# Reading a nanobody interface with MAGI-2

The starting design is a nanobody modelled against a domain of the scaffolding protein MAGI-2 (Membrane Associated Guanylate Kinase Inverted-2). Its CDR3 loop lies between a target strand and helix, while CDR1 and CDR2 cover the adjoining surface.

Target sequence: GSSGSSGYKELDVHLRRMESGFGFRILGGDEPGQPILIGAVIAMGSADRDGRLHPGDELVYVDGIPVAGKTHRYVIDLMHHAARNGQVNLTVRRKVLSGPSSG

Starting nanobody: QVQLVESGGGLVQPGGSLRLSCAASGFTFSSYDMGWYRQAPGKQRELVARFISERFTDYADSVKGRFTISGDNAKNTVYLQMNSLKPEDTAVYYCNAKRWDSDGGVKPEEYWGQGTQVTVSS

Computed backbone of the complex, before any changes:
Amino acid sequence: GSSGSSGYKELDVHLRRMESGFGFRILGGDEPGQPILIGAVIAMGSADRDGRLHPGDELVYVDGIPVAGKTHRYVIDLMHHAARNGQVNLTVRRKVLSGPSSG
Amino acid sequence: QVQLVESGGGLVQPGGSLRLSCAASGFTFSSYDMGWYRQAPGKQRELVARFISERFTDYADSVKGRFTISGDNAKNTVYLQMNSLKPEDTAVYYCNAKRWDSDGGVKPEEYWGQGTQVTVSS
Repeated sequence: GSSGSSGYKELDVHLRRMESGFGFRILGGDEPGQPILIGAVIAMGSADRDGRLHPGDELVYVDGIPVAGKTHRYVIDLMHHAARNGQVNLTVRRKVLSGPSSG
Repeated sequence: QVQLVESGGGLVQPGGSLRLSCAASGFTFSSYDMGWYRQAPGKQRELVARFISERFTDYADSVKGRFTISGDNAKNTVYLQMNSLKPEDTAVYYCNAKRWDSDGGVKPEEYWGQGTQVTVSS
């Protein structure tokens, strides 16, 4: 195993909107400063079919716009904007458990 | 069937302690924001403490330093340790679980327990 102590990695996730939306649930963001996390990925939805988004991921960008420290309403407003385009790019931060693959 | 069951309430003297429990069934509590709210007679329900995926806890200013929220994944249970209780802490305490749809409205998917009475009186 690597001796590097990198705590988190960022991932870019591109989702296409389905009739059921983007297919994930979020936690937190009741007030500024609270983390916004992926709480669940809905079976057979866009996020599930894509396969990259995991429960526990921290949402940090929506279409390049930072959302760390913002409210759930702020994120949902950005997601509604993305829905008009039929797609969204998410950046999430995920805790590295072991064996990082850095390029 | 989703269910939240609170326990641990009761009558206690000022300065005393109580530990509330909220057992979740029908879902895994770590997939939700878990929180404790309270409502005194004639008052609006207010947030007491919030527990977000074991990574973040938050408290109402009035309880900071006296109350501690924690969770036990193995028992699917969230706790509220209440120390240095004051008469103004008298209320029904409710357990809450909530989360939001990524492209839904502003209303959460939300569940409430039945509540447990805490009375702080000499």

Numbering is sequential along each chain, with no antibody scheme. Binder Trp100 and Ser102 pair backbone to backbone with target Ile26 and Phe24. Salt bridges surround them: binder Arg50 and Lys98 with target Asp30, binder Asp101 with target Arg25, and binder Asp103 with target Arg17.

Each round makes substitutions in the best design so far, called the baseline. All structures and outcomes here are computed predictions about the interface, not measurements.

## Round 1: S31Y/D101N/S102A

What follows from S31Y in CDR1 with D101N/S102A in CDR3? A large predicted loss, with no reliable placement on the target. Asparagine removes the charge that paired with target Arg25, and alanine lacks the hydroxyl that bonded to the backbone of target Phe24. Either could matter, as could the bulky tyrosine.

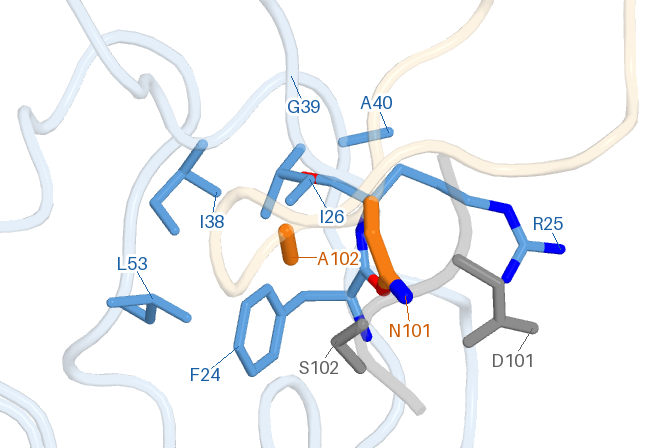
S102A and D101N are laid onto the baseline pose near target Phe24 and Arg25, with old side chains gray, new ones orange and target residues blue. Each close-up shows one of several predicted models, with close polar atoms joined by dashes; some don't hold up in repeat predictions, and the text doesn't count them.

## Round 2: I52W/W100L

How does I52W/W100L fare, enlarging one hydrophobic residue and shrinking another? It ranks far worse, and its pose is uncertain. Binder Trp100 lay against target Ile26, His72 and Ile76, a space leucine may underfill. Tryptophan at 52 may instead crowd target Gly28 and Leu37.

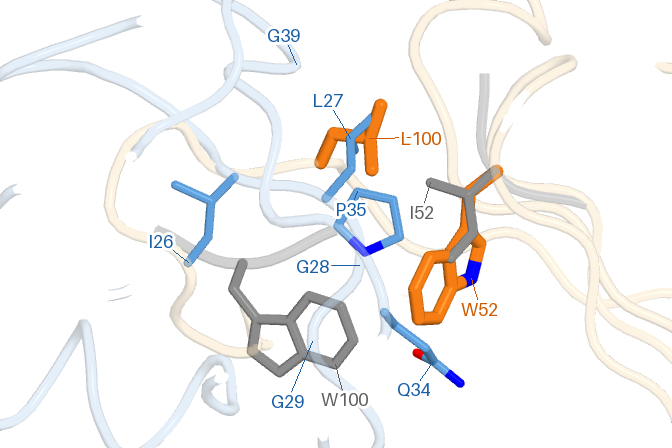
W100L and I52W are overlaid on the baseline pose beside target Ile26, Leu27 and Gly28.

## Round 3: F56R/K98A/W100F

What about F56R/K98A/W100F, which keeps position 100 aromatic? It scores far below the baseline and has no dependable pose. The binder gives up its Lys98 salt bridge to target Asp30, the ring resting on target Gln34 and Pro35, and some bulk at 100. Their costs cannot be separated.

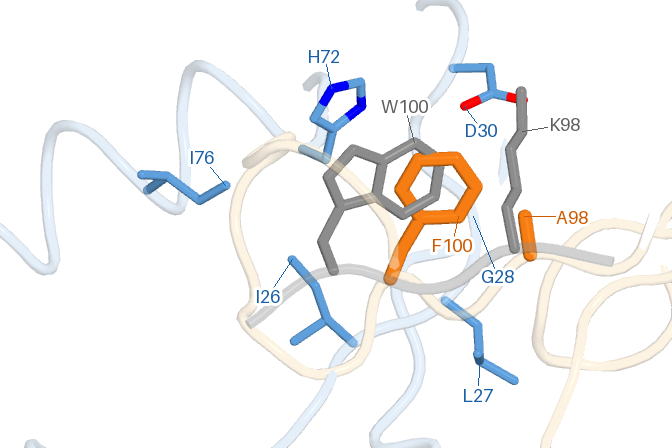
W100F and K98A are superimposed on the baseline pose near target Ile26, Asp30 and His72.

## Round 4: D33I/I52L/W100Y

Where does D33I/I52L/W100Y, spanning all three loops, land? Far below the baseline, again without a trustworthy pose. Isoleucine cannot reproduce the hydrogen bond from binder Asp33 to the backbone of target Gly28, and tyrosine may fit the tryptophan site poorly.

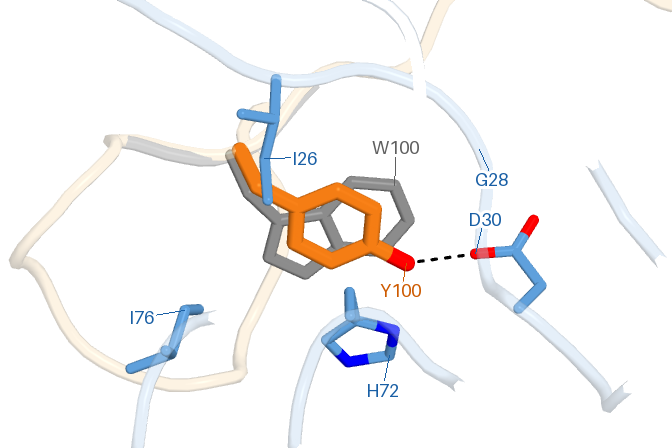
W100Y appears among target Ile26, His72 and Ile76.

## Round 5: I52L/S102N

What do the fairly conservative substitutions I52L/S102N bring? A predicted loss. Binder Leu52 keeps contact with target Gly28 but loses Leu37. Binder Asn102 reaches target Met79 and still hydrogen-bonds to Phe24, but no longer backbone to backbone. The bond from binder Asp33 to target Gly28 also goes, suggesting a looser fit along the strand.

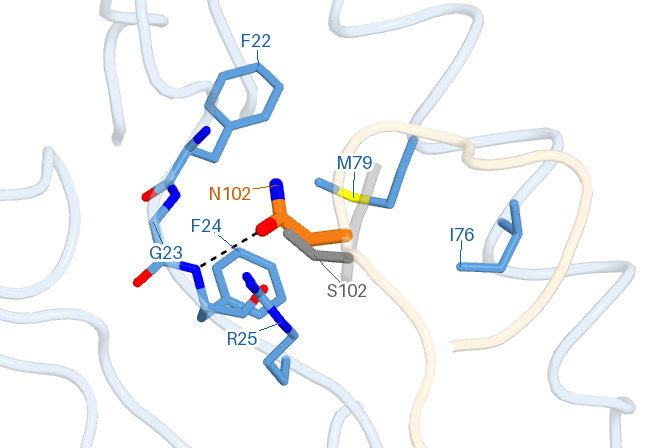
S102N is shown with target Phe24, Ile76 and Met79.

## Round 6: R50H/G105F

How does the design respond to the new rings of R50H/G105F? It is predicted to bind far worse. Binder His50 hydrogen-bonds to target Gln34 but lacks arginine's salt bridge to Asp30, as expected of a mostly neutral residue. Binder Phe105 only grazes target His80, while binder Asp33 and Ile52 lose their contacts with target Gly28.

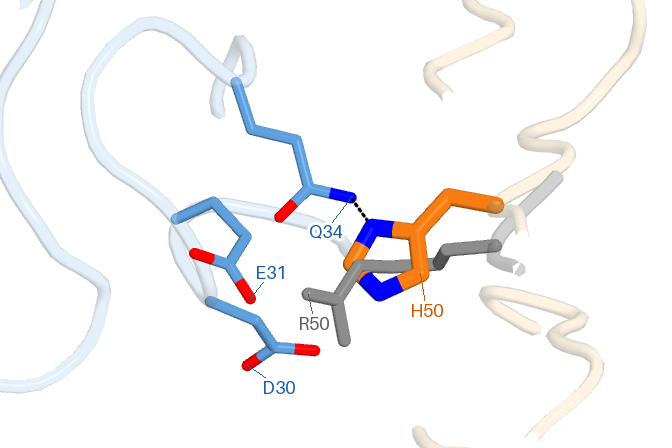
R50H is drawn beside target Asp30, Glu31 and Gln34.

## Round 7: D33Y/I52G/F56L

What if D33Y/I52G/F56L shifts bulk from CDR2 to CDR1? The variant ranks far worse and cannot be placed with confidence. Glycine removes the side chain that met target Gly28 and Leu37, and tyrosine may be too large beside target Leu27, though neither is tested alone.

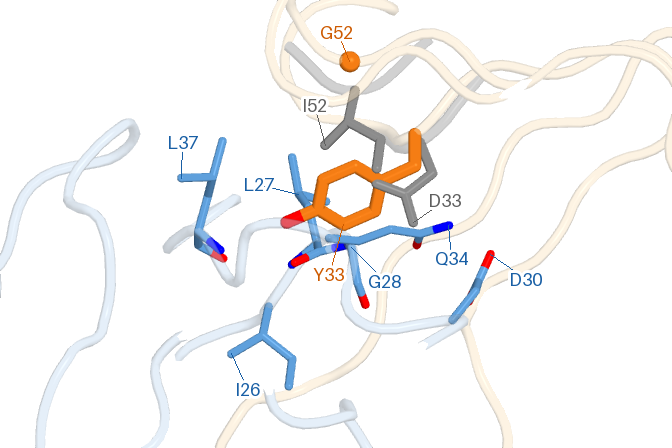
D33Y and I52G are laid onto the baseline pose near target Leu27, Gly28 and Leu37.

## Round 8: R50Y/I52V/D101I

How does the less charged R50Y/I52V/D101I compare? It brings a large predicted loss and no settled pose. Binder Tyr50 and Ile101 cannot form the former salt bridges to target Asp30 and Arg25, which plausibly leaves those charges less well matched.

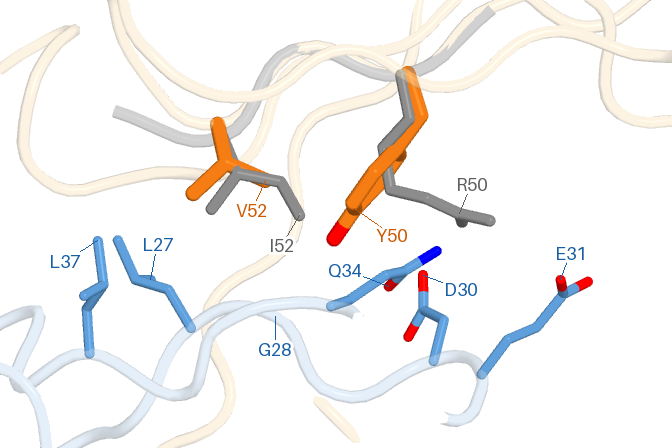
I52V and R50Y are overlaid on the baseline pose by target Asp30, Gln34 and Leu37.

## Round 9: S53T/F56L

What comes of S53T/F56L, confined to CDR2? It scores far below the baseline, with its placement unresolved. Binder Ser53 made only marginal contact, whereas Phe56 rested on target Gln34 and Pro35. Aromatic faces often suit proline, so the missing ring is a reasonable suspect, although threonine could also disturb the loop.

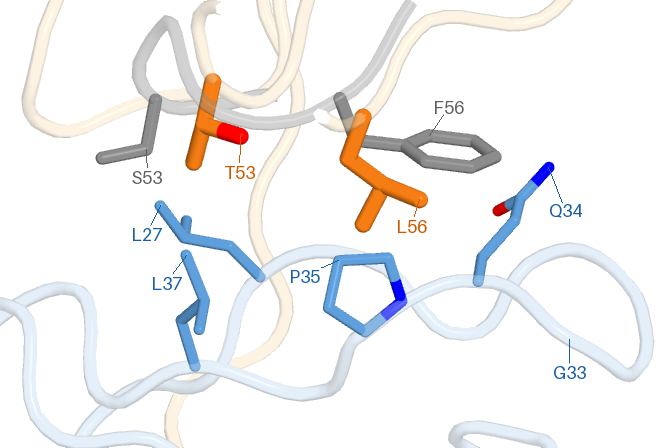
F56L and S53T are superimposed on the baseline pose near target Gln34, Pro35 and Leu37.

## Round 10: R99Y/S102V

What does R99Y/S102V do in CDR3? It ranks better and becomes the baseline. Binder Tyr99 lies against target Arg25 as arginine did, without the like charge. Binder Val102 loses the hydroxyl bond but retains backbone pairing with target Phe24 and adds hydrophobic contact with Ile26 and Met79.

Reduced repulsion and fuller packing together seem to outweigh the salt bridges to target Arg25 and Arg17, which binder Asp101 and Asp103 lose.

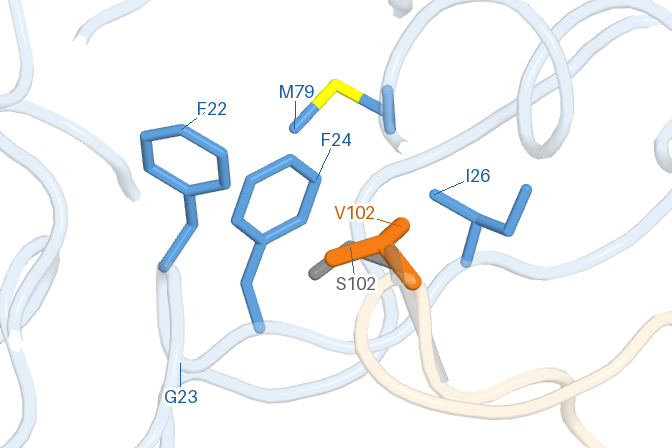
S102V appears with target Phe24, Ile26 and Met79.

## Round 11: S31L/R50K/D103E

How does S31L/R50K/D103E fare, with every charge preserved? It gives a predicted gain and is carried forward. Binder Leu31 reaches target Ala40 and Pro55, where serine hardly met the surface, and binder Lys50 keeps the salt bridge to target Asp30. Binder Glu103, longer than aspartate, restores the bridge to target Arg17 and a backbone hydrogen bond to His80. Any of these may contribute.

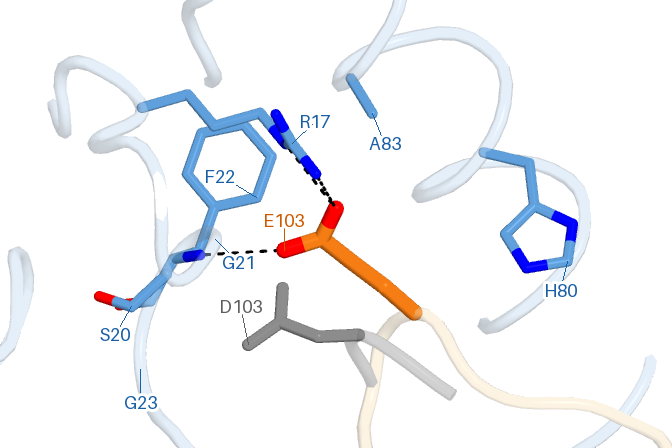
D103E is shown among target Arg17, Gly21, Phe22 and His80.

## Round 12: D33E

What difference does the extra methylene of D33E make? The design is predicted to bind better and becomes the baseline. Like aspartate, binder Glu33 bonds to the backbone of target Gly28 and sits near the like-charged Asp30. Binder Lys50 now hydrogen-bonds to target Gln34, but binder Lys98 loses its salt bridge. These contacts do not clearly explain the gain.

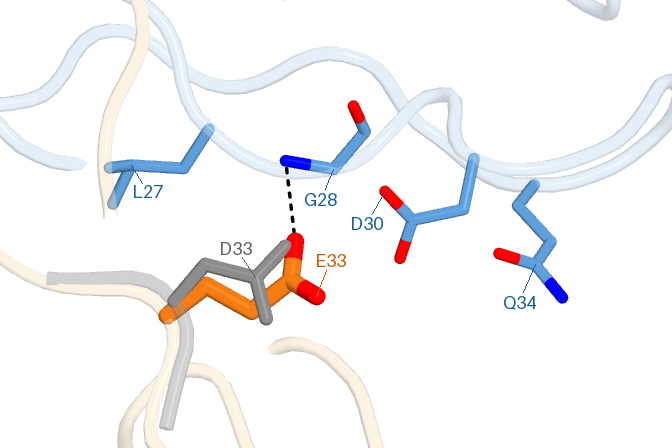
D33E is drawn beside target Leu27, Gly28 and Asp30.

## Round 13: S30N/L31G

Where does S30N/L31G in CDR1 leave the design? It scores below the baseline. Binder position 30 only brushes target Leu27 with either residue, while glycine at 31 gives up the contact with target Ala40 and Pro55. Uncovering that hydrophobic patch is the likelier cause.

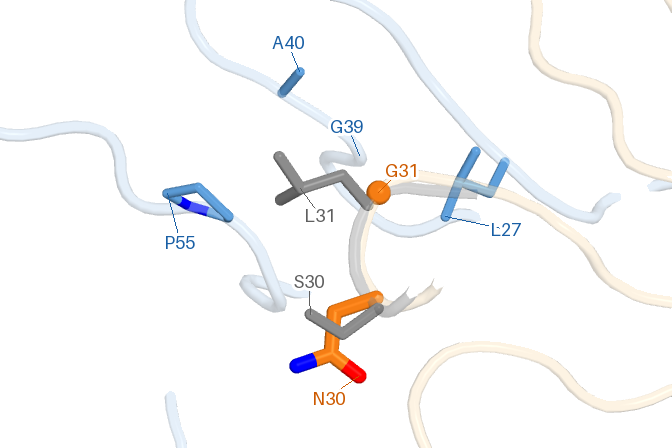
L31G and S30N appear near target Leu27, Ala40 and Pro55.

## Round 14: E103S

What happens with E103S alone? It ranks worse. Serine keeps the hydrogen bond to the backbone of target Phe22, but loses the salt bridge to Arg17, the packing against Gly21 and Phe22, and the bond to His80. Glutamate's reach and charge probably both help.

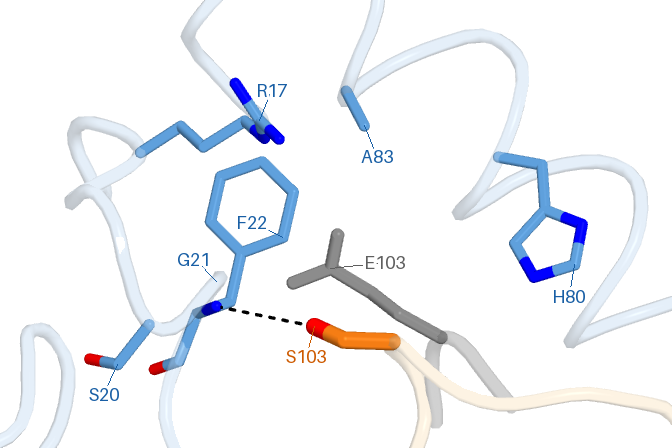
E103S is shown with target Arg17, Phe22 and His80.

## Round 15: D101S

And when D101S puts serine in place of another acid? The result is a predicted loss. Binder Asp101 has little direct contact in this baseline, yet replacing it costs binder Val102 its backbone bond to target Phe24. The aspartate may therefore help by holding CDR3 in shape.

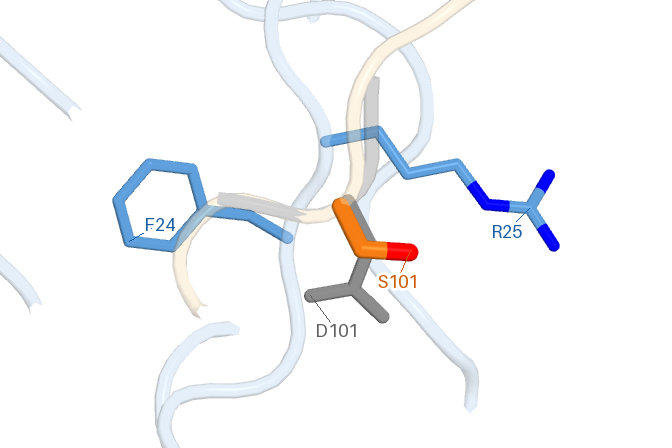
D101S is drawn next to target Phe24 and Arg25.

## Round 16: K50H/R55H/W100Q

How does K50H/R55H/W100Q compare? It is predicted to bind far worse, and no credible pose emerges. Glutamine offers little of the broad ring surface that met target Ile26, Leu27, His72 and Ile76. The histidines also replace binder Lys50, which paired with target Asp30, and binder Arg55, which contacted target Leu37 and Gly56, so the cause may be shared.

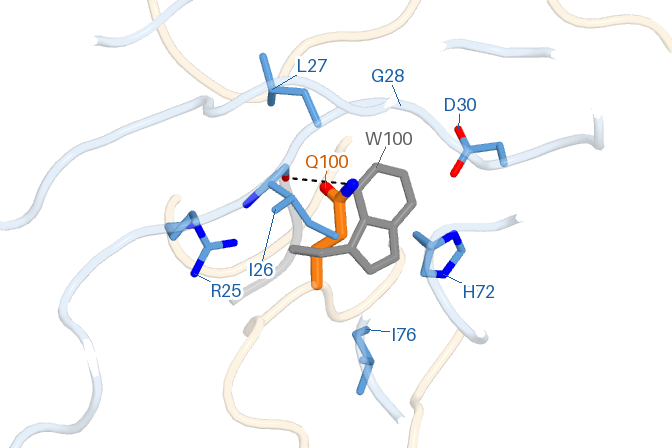
W100Q appears among target Ile26, Leu27, His72 and Ile76.

## Round 17: L31E/Y99R/E103L

What results when L31E/Y99R/E103L redistributes charge? A large predicted loss. Binder Glu31 loses target Pro55, and binder Arg99 again sets a positive charge beside target Arg25. Binder Leu103 gains packing against target Met79, His80 and Ala83 but cannot pair with Arg17, and binder Val102 loses its backbone bond. The added packing apparently does not make up for these changes.

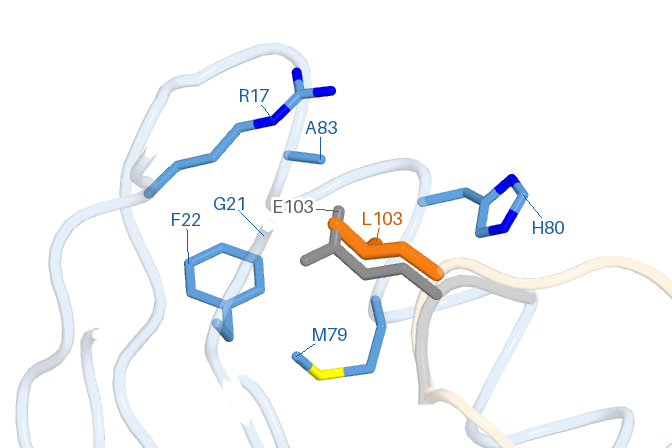
E103L is shown with target Arg17, Met79, His80 and Ala83.

## The design with S31L/D33E/R50K/R99Y/S102V/D103E

The best design is the baseline from round 12. It ranks far better than the start, and its interface is predicted with confidence.

Final nanobody: QVQLVESGGGLVQPGGSLRLSCAASGFTFSLYEMGWYRQAPGKQRELVAKFISERFTDYADSVKGRFTISGDNAKNTVYLQMNSLKPEDTAVYYCNAKYWDVEGGVKPEEYWGQGTQVTVSS

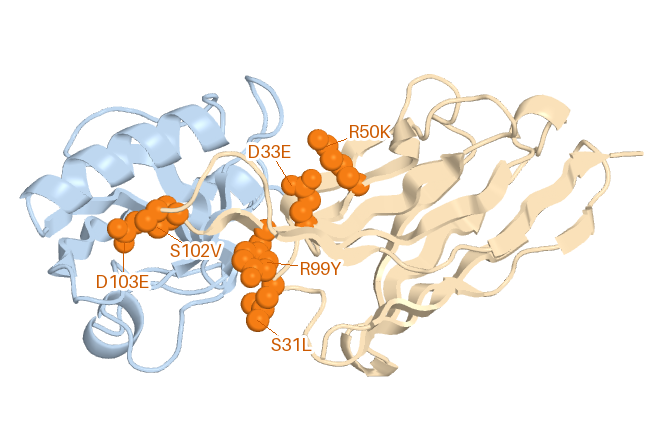
The whole final complex has the target in pale blue, the binder in pale orange and side chains that differ from the start as orange spheres.

## What this target wants

The predictions favor a CDR3 whose backbone pairs with target Phe24 and Ile26, with tryptophan at binder position 100 and a compact hydrophobic valine at 102 between strand and helix. Every replacement of Trp100 ranks far worse, though always alongside other substitutions.

Around that core, they favor compatible charges: glutamate at binder 103 for target Arg17, a positive residue at 50 for target Asp30, and neutral tyrosine at 99 beside target Arg25. In the binder, they also prefer glutamate to aspartate at 33 and aspartate to serine at 101. At the edges, the best design covers target Ala40 and Pro55 with binder Leu31, target Leu37 with binder Ile52, and target Pro35 with binder Phe56.

The changes to avoid, by these predictions, are shrinking those hydrophobic side chains, neutralizing binder position 50 or 103, placing a positive charge beside target Arg25, and disturbing the backbone pairing of CDR3.